# Side-chain replacements in a nanobody against a RelE/ParE family toxin

The target is a type II toxin-antitoxin system RelE/ParE family toxin from the DPANN group.

Target sequence: MVYAVFATENLKKELSKLSQQTQTKITKIFLQLKENPYVGDSLKYKFFREKRIKEKRLYYLIYENLSAVLVVAIGGKKTQQKTINHIIYYLSEYKKYMENLFKK

Starting nanobody, numbered sequentially: QVQLVESGGGLVQVGGSLRLSCVVSGSISNIDFMGWYRQAPGKRREMVADILNDVVLFYAGSVKGRFTISRDNAKKTSYLQMNNVKPEDTGVYYCRLWDAGTYWGQGTQVTVSS

Modelled complex:
């Protein structure tokens, strides 16, 4: 199964600040998520995952009913719990955003 | 200040082909998202294809297998190759760039005639 992969505007901003080497690794991760979004480690929910990149973590949400993935954040280990809590707080808004992308 | 200019639109017969181009002026970062969208009269704008650098992320189901998105980074240009076009492909085609912000082109009209 092939998934559509999207990124939030805030994530795109964070990615543009990273080194070219790290950006290349992130691009390859997006390709991996297209083919199998379950390659990352599960967090609080089965649909909420992280993928490690050196000392950083890429956070994403799987929307199985849409065959799609939304990449929402990147951060280090020290900020991991804060990042997780923030994403959970905004889950309904992320879902609404994804539904609007697939809305006729 | 980034600007996007689409070209290559026009009249094309059913079953024919057309290649759209989107030339980006201004600075581009090392990582960006480019997409092609279209809008038929009376309908909302829909995403047709999306690409991250050189990795294709998305094709709309209605165009998969017929349209191909690609890039030429040396020319700062994105392409949408439209093959085997159908009347349903008629609309205004817009390119979109995300590079430290969202940028849209002015659009190029594609009209599919029988």
């Amino acid at each position: 199964m092939v998934y559509a992969v999207f990124a939030t505007e805030n994530l795109k901003k964070e990615l543009s600040k990273l080194s070219q080497q790290t950006q290349t690794k992130i691009t390859k991760i997006f390709l991996q998520l297209k083919e199998n979004p379950y390659v990352g480690d599960s967090l609080k929910y089965k649909f909420f995952r992280e993928k490690r990149i050196k000392e950083k973590r890429l956070y994403y949400l799987i929307y199985e009913n849409l065959s799609a993935v939304l990449v929402v954040a990147i951060g280090g280990k020290k900020t991991q719990q804060k990042t997780i809590n923030h994403i959970i707080y905004y889950l309904s808004e992320y879902k609404k955003y994804m539904e609007n992308l697939f809305k006729k | 200040q980034v600007q996007l200019v689409e070209s290559g639109g026009g009249l094309v017969q059913v079953g024919g082909s057309l290649r759209l181009s989107c030339v980006v002026s201004g600075s581009i970062s090392n990582i960006d998202f480019m997409g092609w969208y279209r809008q038929a009269p009376g309908k909302r704008r829909e995403m047709v294809a999306d690409i991250l650098n050189d990795v294709v992320l998305f094709y709309a189901g209605s165009v998969k297998g017929r349209f191909t998105i690609s890039r030429d980074n040396a020319k700062k240009t994105s392409y949408l190759q439209m093959n085997n076009v159908k009347p349903e492909d008629t609309g205004v085609y817009y390119c979109r760039l995300w590079d430290a912000g969202t940028y849209w082109g002015q659009g190029t009209q594609v009209t599919v005639s029988s």

All structures and binding effects described here are computed estimates that have not been tested by experiment.

## L52Y, D99S and T102S

In the starting design, our first reference, Leu52 of CDR2 rests against target Phe30. In CDR3, Asp99 has no steady contact and Thr102 hydrogen-bonds to target Glu9. Together, the replacements are predicted to boost binding.

Tyr52 reaches further along the target helix, adding Ile26, Thr27 and a hydrogen bond to Gln23, which binder Ile31 releases. Ser99 grazes target Ser16, Ser102 makes no steady contact, and binder Asp50 gains a salt bridge to target Lys12. The credit cannot be divided, but all three replacements carry forward.

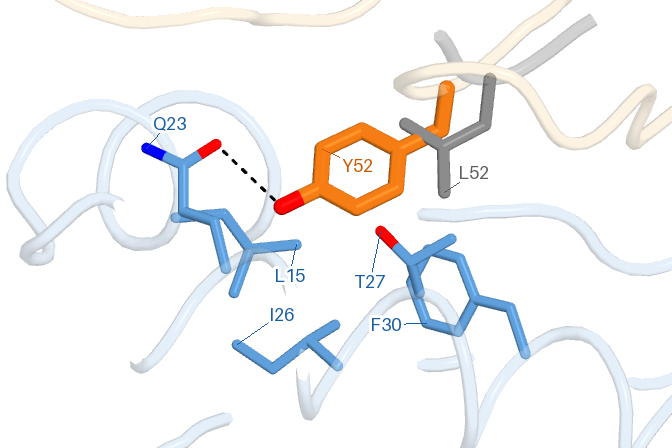
L52Y beside target Gln23, Ile26, Thr27 and Phe30, with the old side chain gray, the new one orange and target residues blue. Only one of the repeated predictions is pictured each time, with dashes for its possible hydrogen bonds; a bond that most other predictions lack is treated as absent in the text.

## L57R and W98R

Leu57 in CDR2 pairs its backbone with target strand residue Val5 and packs against Val5 and Phe30. Trp98 in CDR3 lies against target Glu9 and Lys12. Computed binding goes down sharply.

No reliable pose emerges. One arginine may bring charge into a hydrophobic patch, while the other may repel target Lys12.

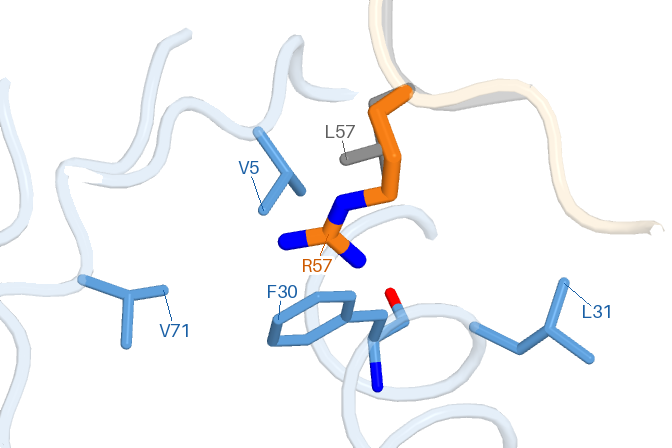
L57R overlaid on the earlier pose, near target Val5, Phe30, Leu31 and Val71.

## F58Y and A100G

Phe58 in CDR2 contacts target Phe6, and Ala100 in CDR3 brushes target Ser16. Predicted affinity is essentially unchanged, so the reference stays.

Tyr58 keeps the aromatic contact, and the Gly100 backbone hydrogen-bonds to Ser16 without evident benefit.

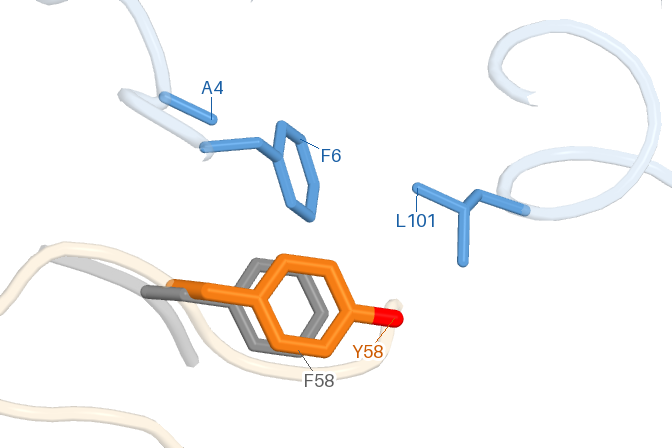
F58Y beside target Ala4, Phe6 and Leu101.

## F33W and F58Y

Phe33 in CDR1 sits among target Ala7, Lys12, Leu15 and Phe30, while binder Phe58 meets target Phe6. The predicted effect is positive, and this variant becomes the reference.

Trp33 keeps all four neighbors and Tyr58 adds target Ala4, although binder Tyr52 loses Ile26 and Thr27. The larger indole may fill its largely hydrophobic site better, but neither replacement is tested alone.

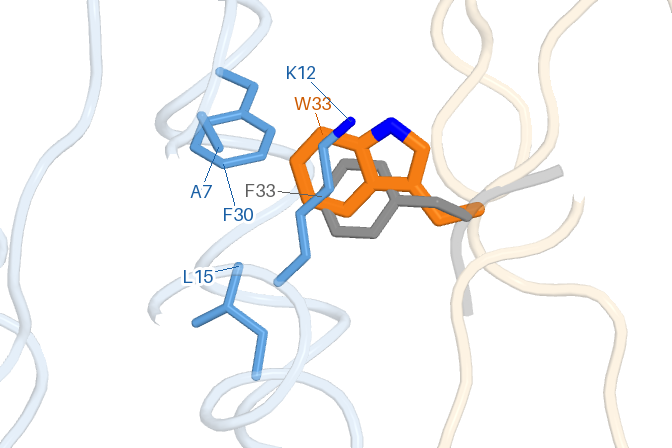
F33W among target Ala7, Lys12, Leu15 and Phe30.

## W33I and N53Y

Binder Trp33 occupies that same site, and Asn53 in CDR2 hydrogen-bonds to target Thr27. The pair is predicted to diminish binding greatly.

The complex cannot be modeled with confidence. Isoleucine may underfill the aromatic site, or tyrosine may be too bulky to replace the small polar asparagine.

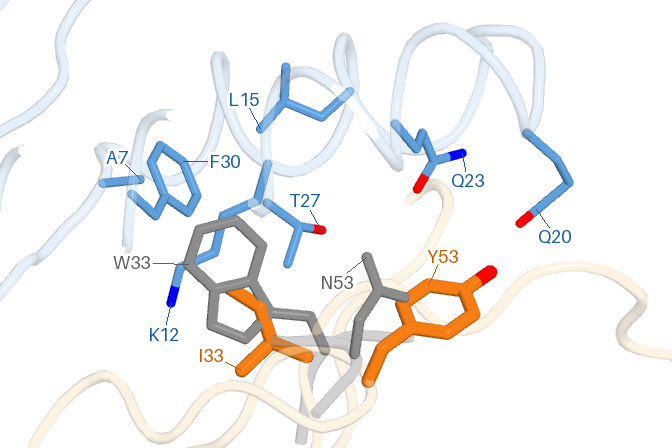
W33I and N53Y overlaid on the earlier pose, with target residues including Ala7, Lys12, Leu15, Thr27 and Phe30.

## V56P

Val56 in CDR2 hydrogen-bonds through its backbone to target Lys34. With proline here, predicted affinity increases, and the replacement is kept.

The bond survives, and binder Tyr52 regains target Ile26 and Thr27. Proline restricts backbone rotation, so it plausibly holds CDR2 in a shape that suits the target.

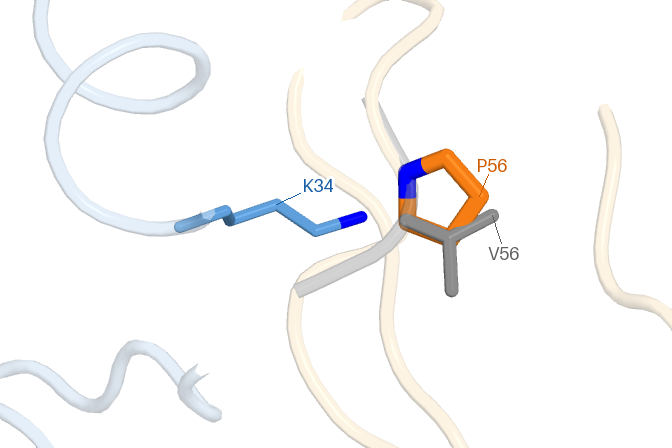
V56P beside target Lys34.

## Y52L and W98E

Binder Tyr52 spans target Gln23, Ile26, Thr27 and Phe30. Binder Trp98 hydrogen-bonds to target Glu9 and leans on Lys12. This variant scores far below the reference in prediction.

Leu52 retains only Phe30. Glu98 forms a salt bridge with Lys12, but binder Asp50 loses its own, and the new carboxylate sits near target Glu9. Repulsion between the two glutamates is a likely cost.

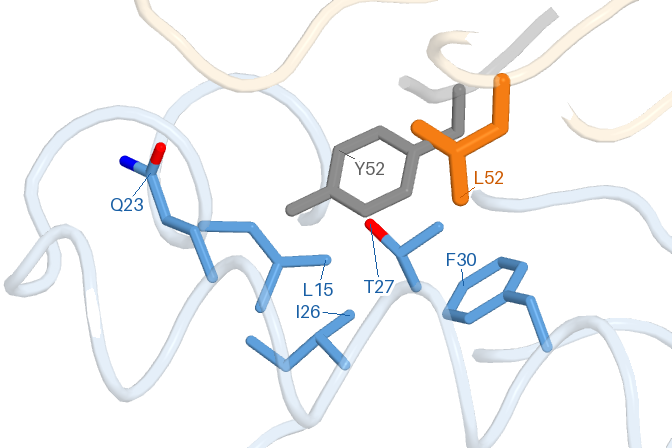
Y52L near target Leu15, Gln23, Ile26, Thr27 and Phe30.

## S99D

Ser99 in CDR3 now makes a backbone hydrogen bond to target Ser16. Restoring the original aspartate has a strongly negative predicted effect.

There is no dependable pose to inspect. A carboxylate may be costly to hold against the target helix, though the starting design accommodated one that made no steady contact.

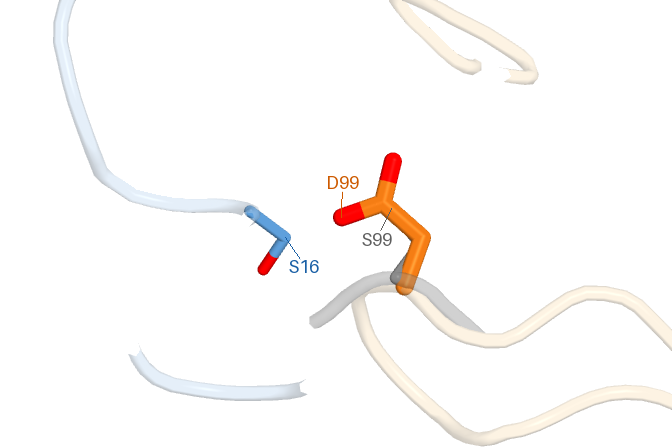
S99D overlaid on the earlier pose, beside target Ser16.

## Y52L and A100G

Binder Tyr52 covers the helix from target Gln23 to Phe30, and binder Ala100 lightly touches target Lys13 and Ser16. Computed binding goes down steeply.

Leu52 holds Thr27 and Phe30, and the Gly100 backbone bonds to Ser16. However, binder Pro56 loses its bond to target Lys34, and binder Leu57 separates from target Val5. Losing these CDR2 anchors may explain the drop, whichever replacement causes it.

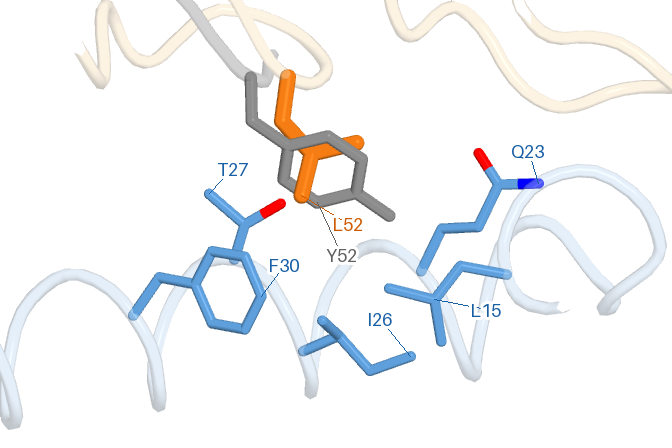
Y52L shown with target Gln23, Ile26, Thr27 and Phe30.

## W33Y

Trp33 in CDR1 is surrounded by target Ala7, Lys12, Leu15 and Phe30. Tyrosine is predicted to diminish binding severely.

The model yields no trustworthy pose. Since phenylalanine and tryptophan both fit, an aromatic ring is evidently not enough. The hydroxyl may be buried without a hydrogen-bond partner.

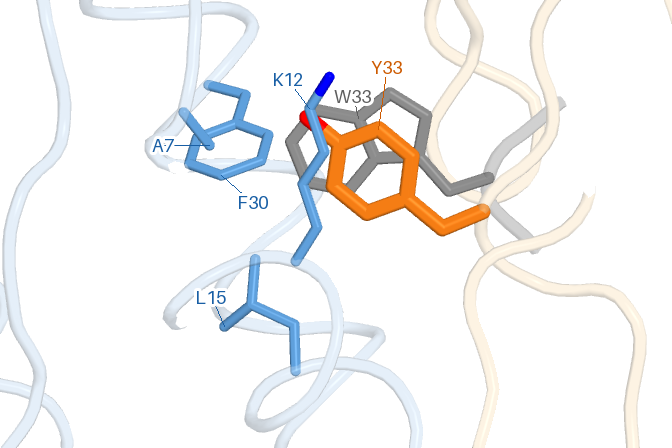
W33Y with target Ala7, Lys12, Leu15 and Phe30.

## Y52S and P56V

In CDR2, Tyr52 bonds to target Gln23 and packs against Ile26, Thr27 and Phe30, while the Pro56 backbone bonds to target Lys34. Predicted affinity decreases markedly.

The nanobody's placement becomes uncertain. Earlier references docked with Val56, so suspicion falls more on Ser52, which is probably too small and polar to cover target Phe30.

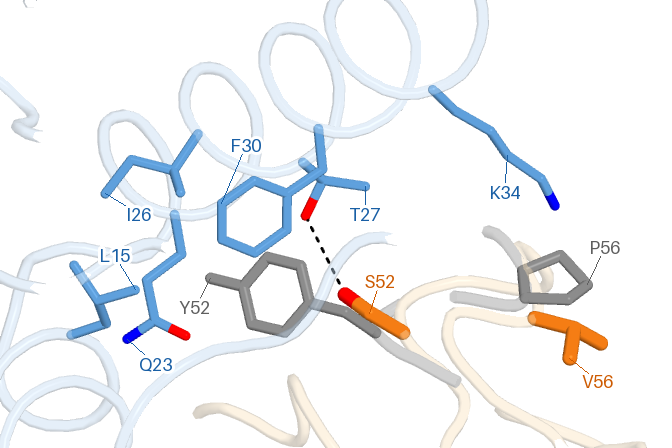
Y52S and P56V with target Gln23, Ile26, Thr27, Phe30 and Lys34.

## Y52L and W98S

Binder Tyr52 again starts against the Gln23 to Phe30 stretch of the target, and binder Trp98 against target Glu9 and Lys12. Computed binding goes up, and both replacements enter the reference.

Ser98 hydrogen-bonds to both Glu9 and Lys12, and Leu52 packs against Thr27 and Phe30. In CDR1, Asn30 gains target Gln20 and Ile31 gains target Leu15, which Trp33 relinquishes. Binder Asp50 loses its salt bridge.

This variant differs from Y52L with W98E only at position 98, so serine is clearly preferred to glutamate there. A small, neutral hydroxyl can probably serve both opposite charges without repelling either.

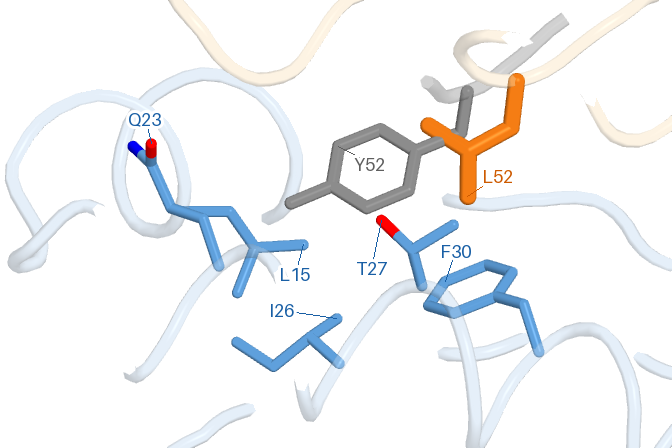
Y52L alongside target Leu15, Gln23, Ile26, Thr27 and Phe30.

## I31F and A100G

Ile31 in CDR1 nestles against target Leu15, Gln23 and Ile26, and binder Ala100 skims target Lys12, Lys13 and Ser16. The predicted effect is strongly negative.

Phe31 adds Ser16, while Gly100 only grazes Lys13. Binder Asn30 loses target Gln20 and binder Leu52 loses target Thr27, suggesting that the ring may displace its neighbors.

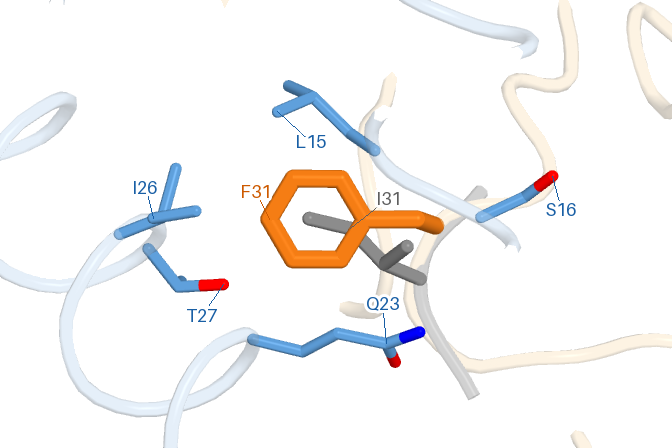
I31F among target Leu15, Ser16, Gln23, Ile26 and Thr27.

## D54N

Asp54 in CDR2 has no lasting contact with the target. Computed binding stays about level, and the reference is retained.

Asn54 finds no partner either, so the charge here appears to matter little.

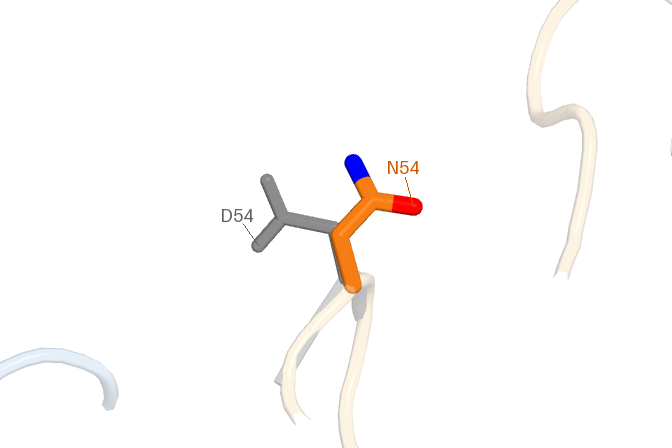
D54N, with no target residue close enough to draw.

## Y58L

Tyr58 in CDR2 packs against target Ala4 and Phe6 on the strand and Phe102 on a helix. With leucine, predicted affinity decreases greatly.

Leu58 makes no steady contact and the pose shifts, breaking the bonds from binder Asn30 to target Gln20 and from binder Ser98 to target Lys12. A flat ring here probably helps orient the whole nanobody.

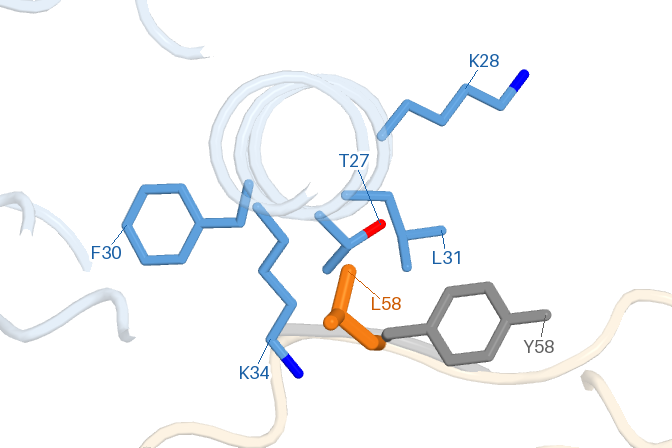
Y58L with the old binder overlaid on the new pose, near target Thr27, Lys28, Phe30, Leu31 and Lys34.

## I31F

Binder Ile31, which contacts target Leu15, Gln23 and Ile26, is now replaced alone. The variant scores well below the reference, a large predicted loss.

Phe31 keeps those neighbors and adds a backbone bond to Gln23, yet binder Ser98 loses its bonds to target Glu9 and Lys12. The ring alone is enough to do harm, perhaps because its bulk disturbs how the other loops sit.

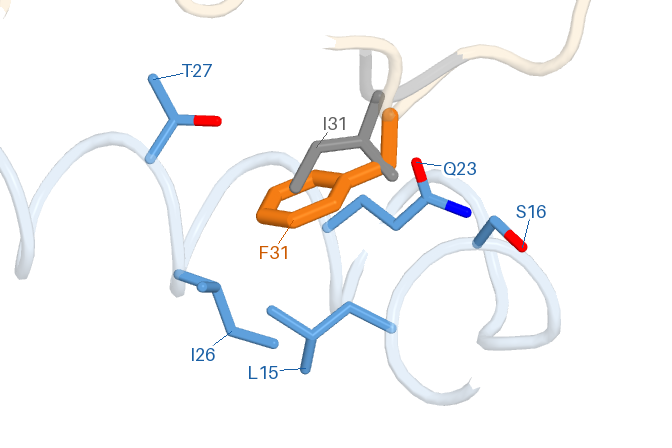
I31F beside target Leu15, Gln23 and Ile26.

## I31F and D54N

This variant replaces binder Ile31, against target Leu15, Gln23 and Ile26, together with the uninvolved binder Asp54. Computed binding goes down by a wide margin.

Phe31 has the same partners, Asn54 has none, and binder Asn30 stops packing against target Gln20. These small contact changes hardly explain the drop, but the separate replacements point to I31F.

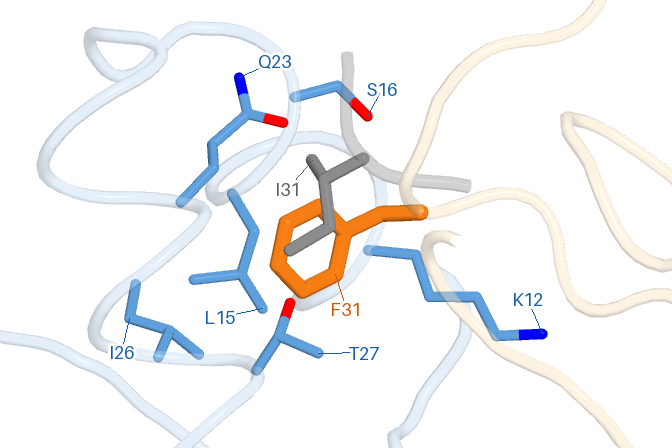
I31F with target Lys12, Leu15, Ser16, Gln23, Ile26 and Thr27.

## N30S and A100G

Asn30 in CDR1 packs against and hydrogen-bonds to target Gln20, while binder Ala100 lightly meets target Lys12, Lys13 and Ser16. The replacements are predicted to diminish binding substantially.

Ser30 still touches Gln20 but bonds to target Gln23 instead, and Gly100 loses touch with Lys12. Binder Ser98 and Ser99 lose their bonds to target Lys12 and Lys13, respectively. Glycine may loosen CDR3, though the shorter serine could also contribute.

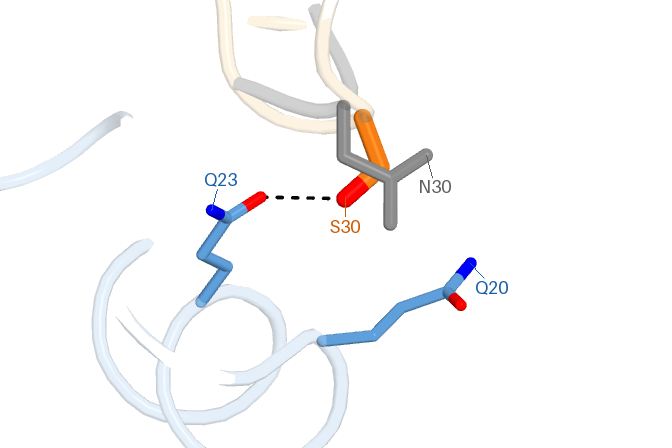
N30S beside target Gln20 and Gln23.

## The best design and what this target favors

The best design is the reference established by Y52L and W98S. It carries F33W, V56P, F58Y, W98S, D99S and T102S, with position 52 back to leucine. Its modeled interface is confident, and its predicted binding is far better than at the start.

Final sequence: QVQLVESGGGLVQVGGSLRLSCVVSGSISNIDWMGWYRQAPGKRREMVADILNDVPLYYAGSVKGRFTISRDNAKKTSYLQMNNVKPEDTGVYYCRLSSAGSYWGQGTQVTVSS

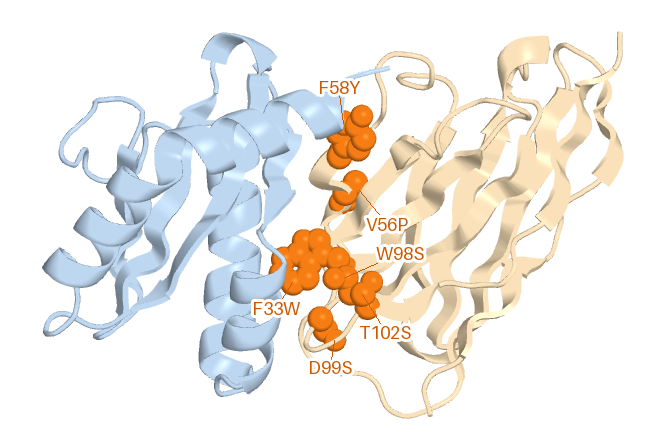
The final complex, with the target pale blue, the binder pale orange and side chains that differ from the start as orange spheres.

The predictions favor hydrophobic cover for target Phe30 from binder Trp33, Leu57 and either leucine or tyrosine at 52. They favor isoleucine at binder position 31 against target Leu15 and Ile26, and an aromatic ring at 58 against target Phe6. Proline at 56 supports a CDR2 whose backbone bonds to target Lys34 and Val5.

At the edges, the favored contacts are polar. Binder Arg96 pairs with target Glu9, a small neutral Ser98 bridges Glu9 and Lys12, and binder Asn30 bonds to target Gln20. Binder position 54 accepts aspartate or asparagine.

On the binder, the predictions argue against phenylalanine at 31, tyrosine at 33, leucine at 58, glutamate at 98 and aspartate at 99. Isoleucine at 33, serine at 30 or 52, tyrosine at 53, arginine at 57 or 98 and glycine at 100 also call for caution, although they are tested only in combination.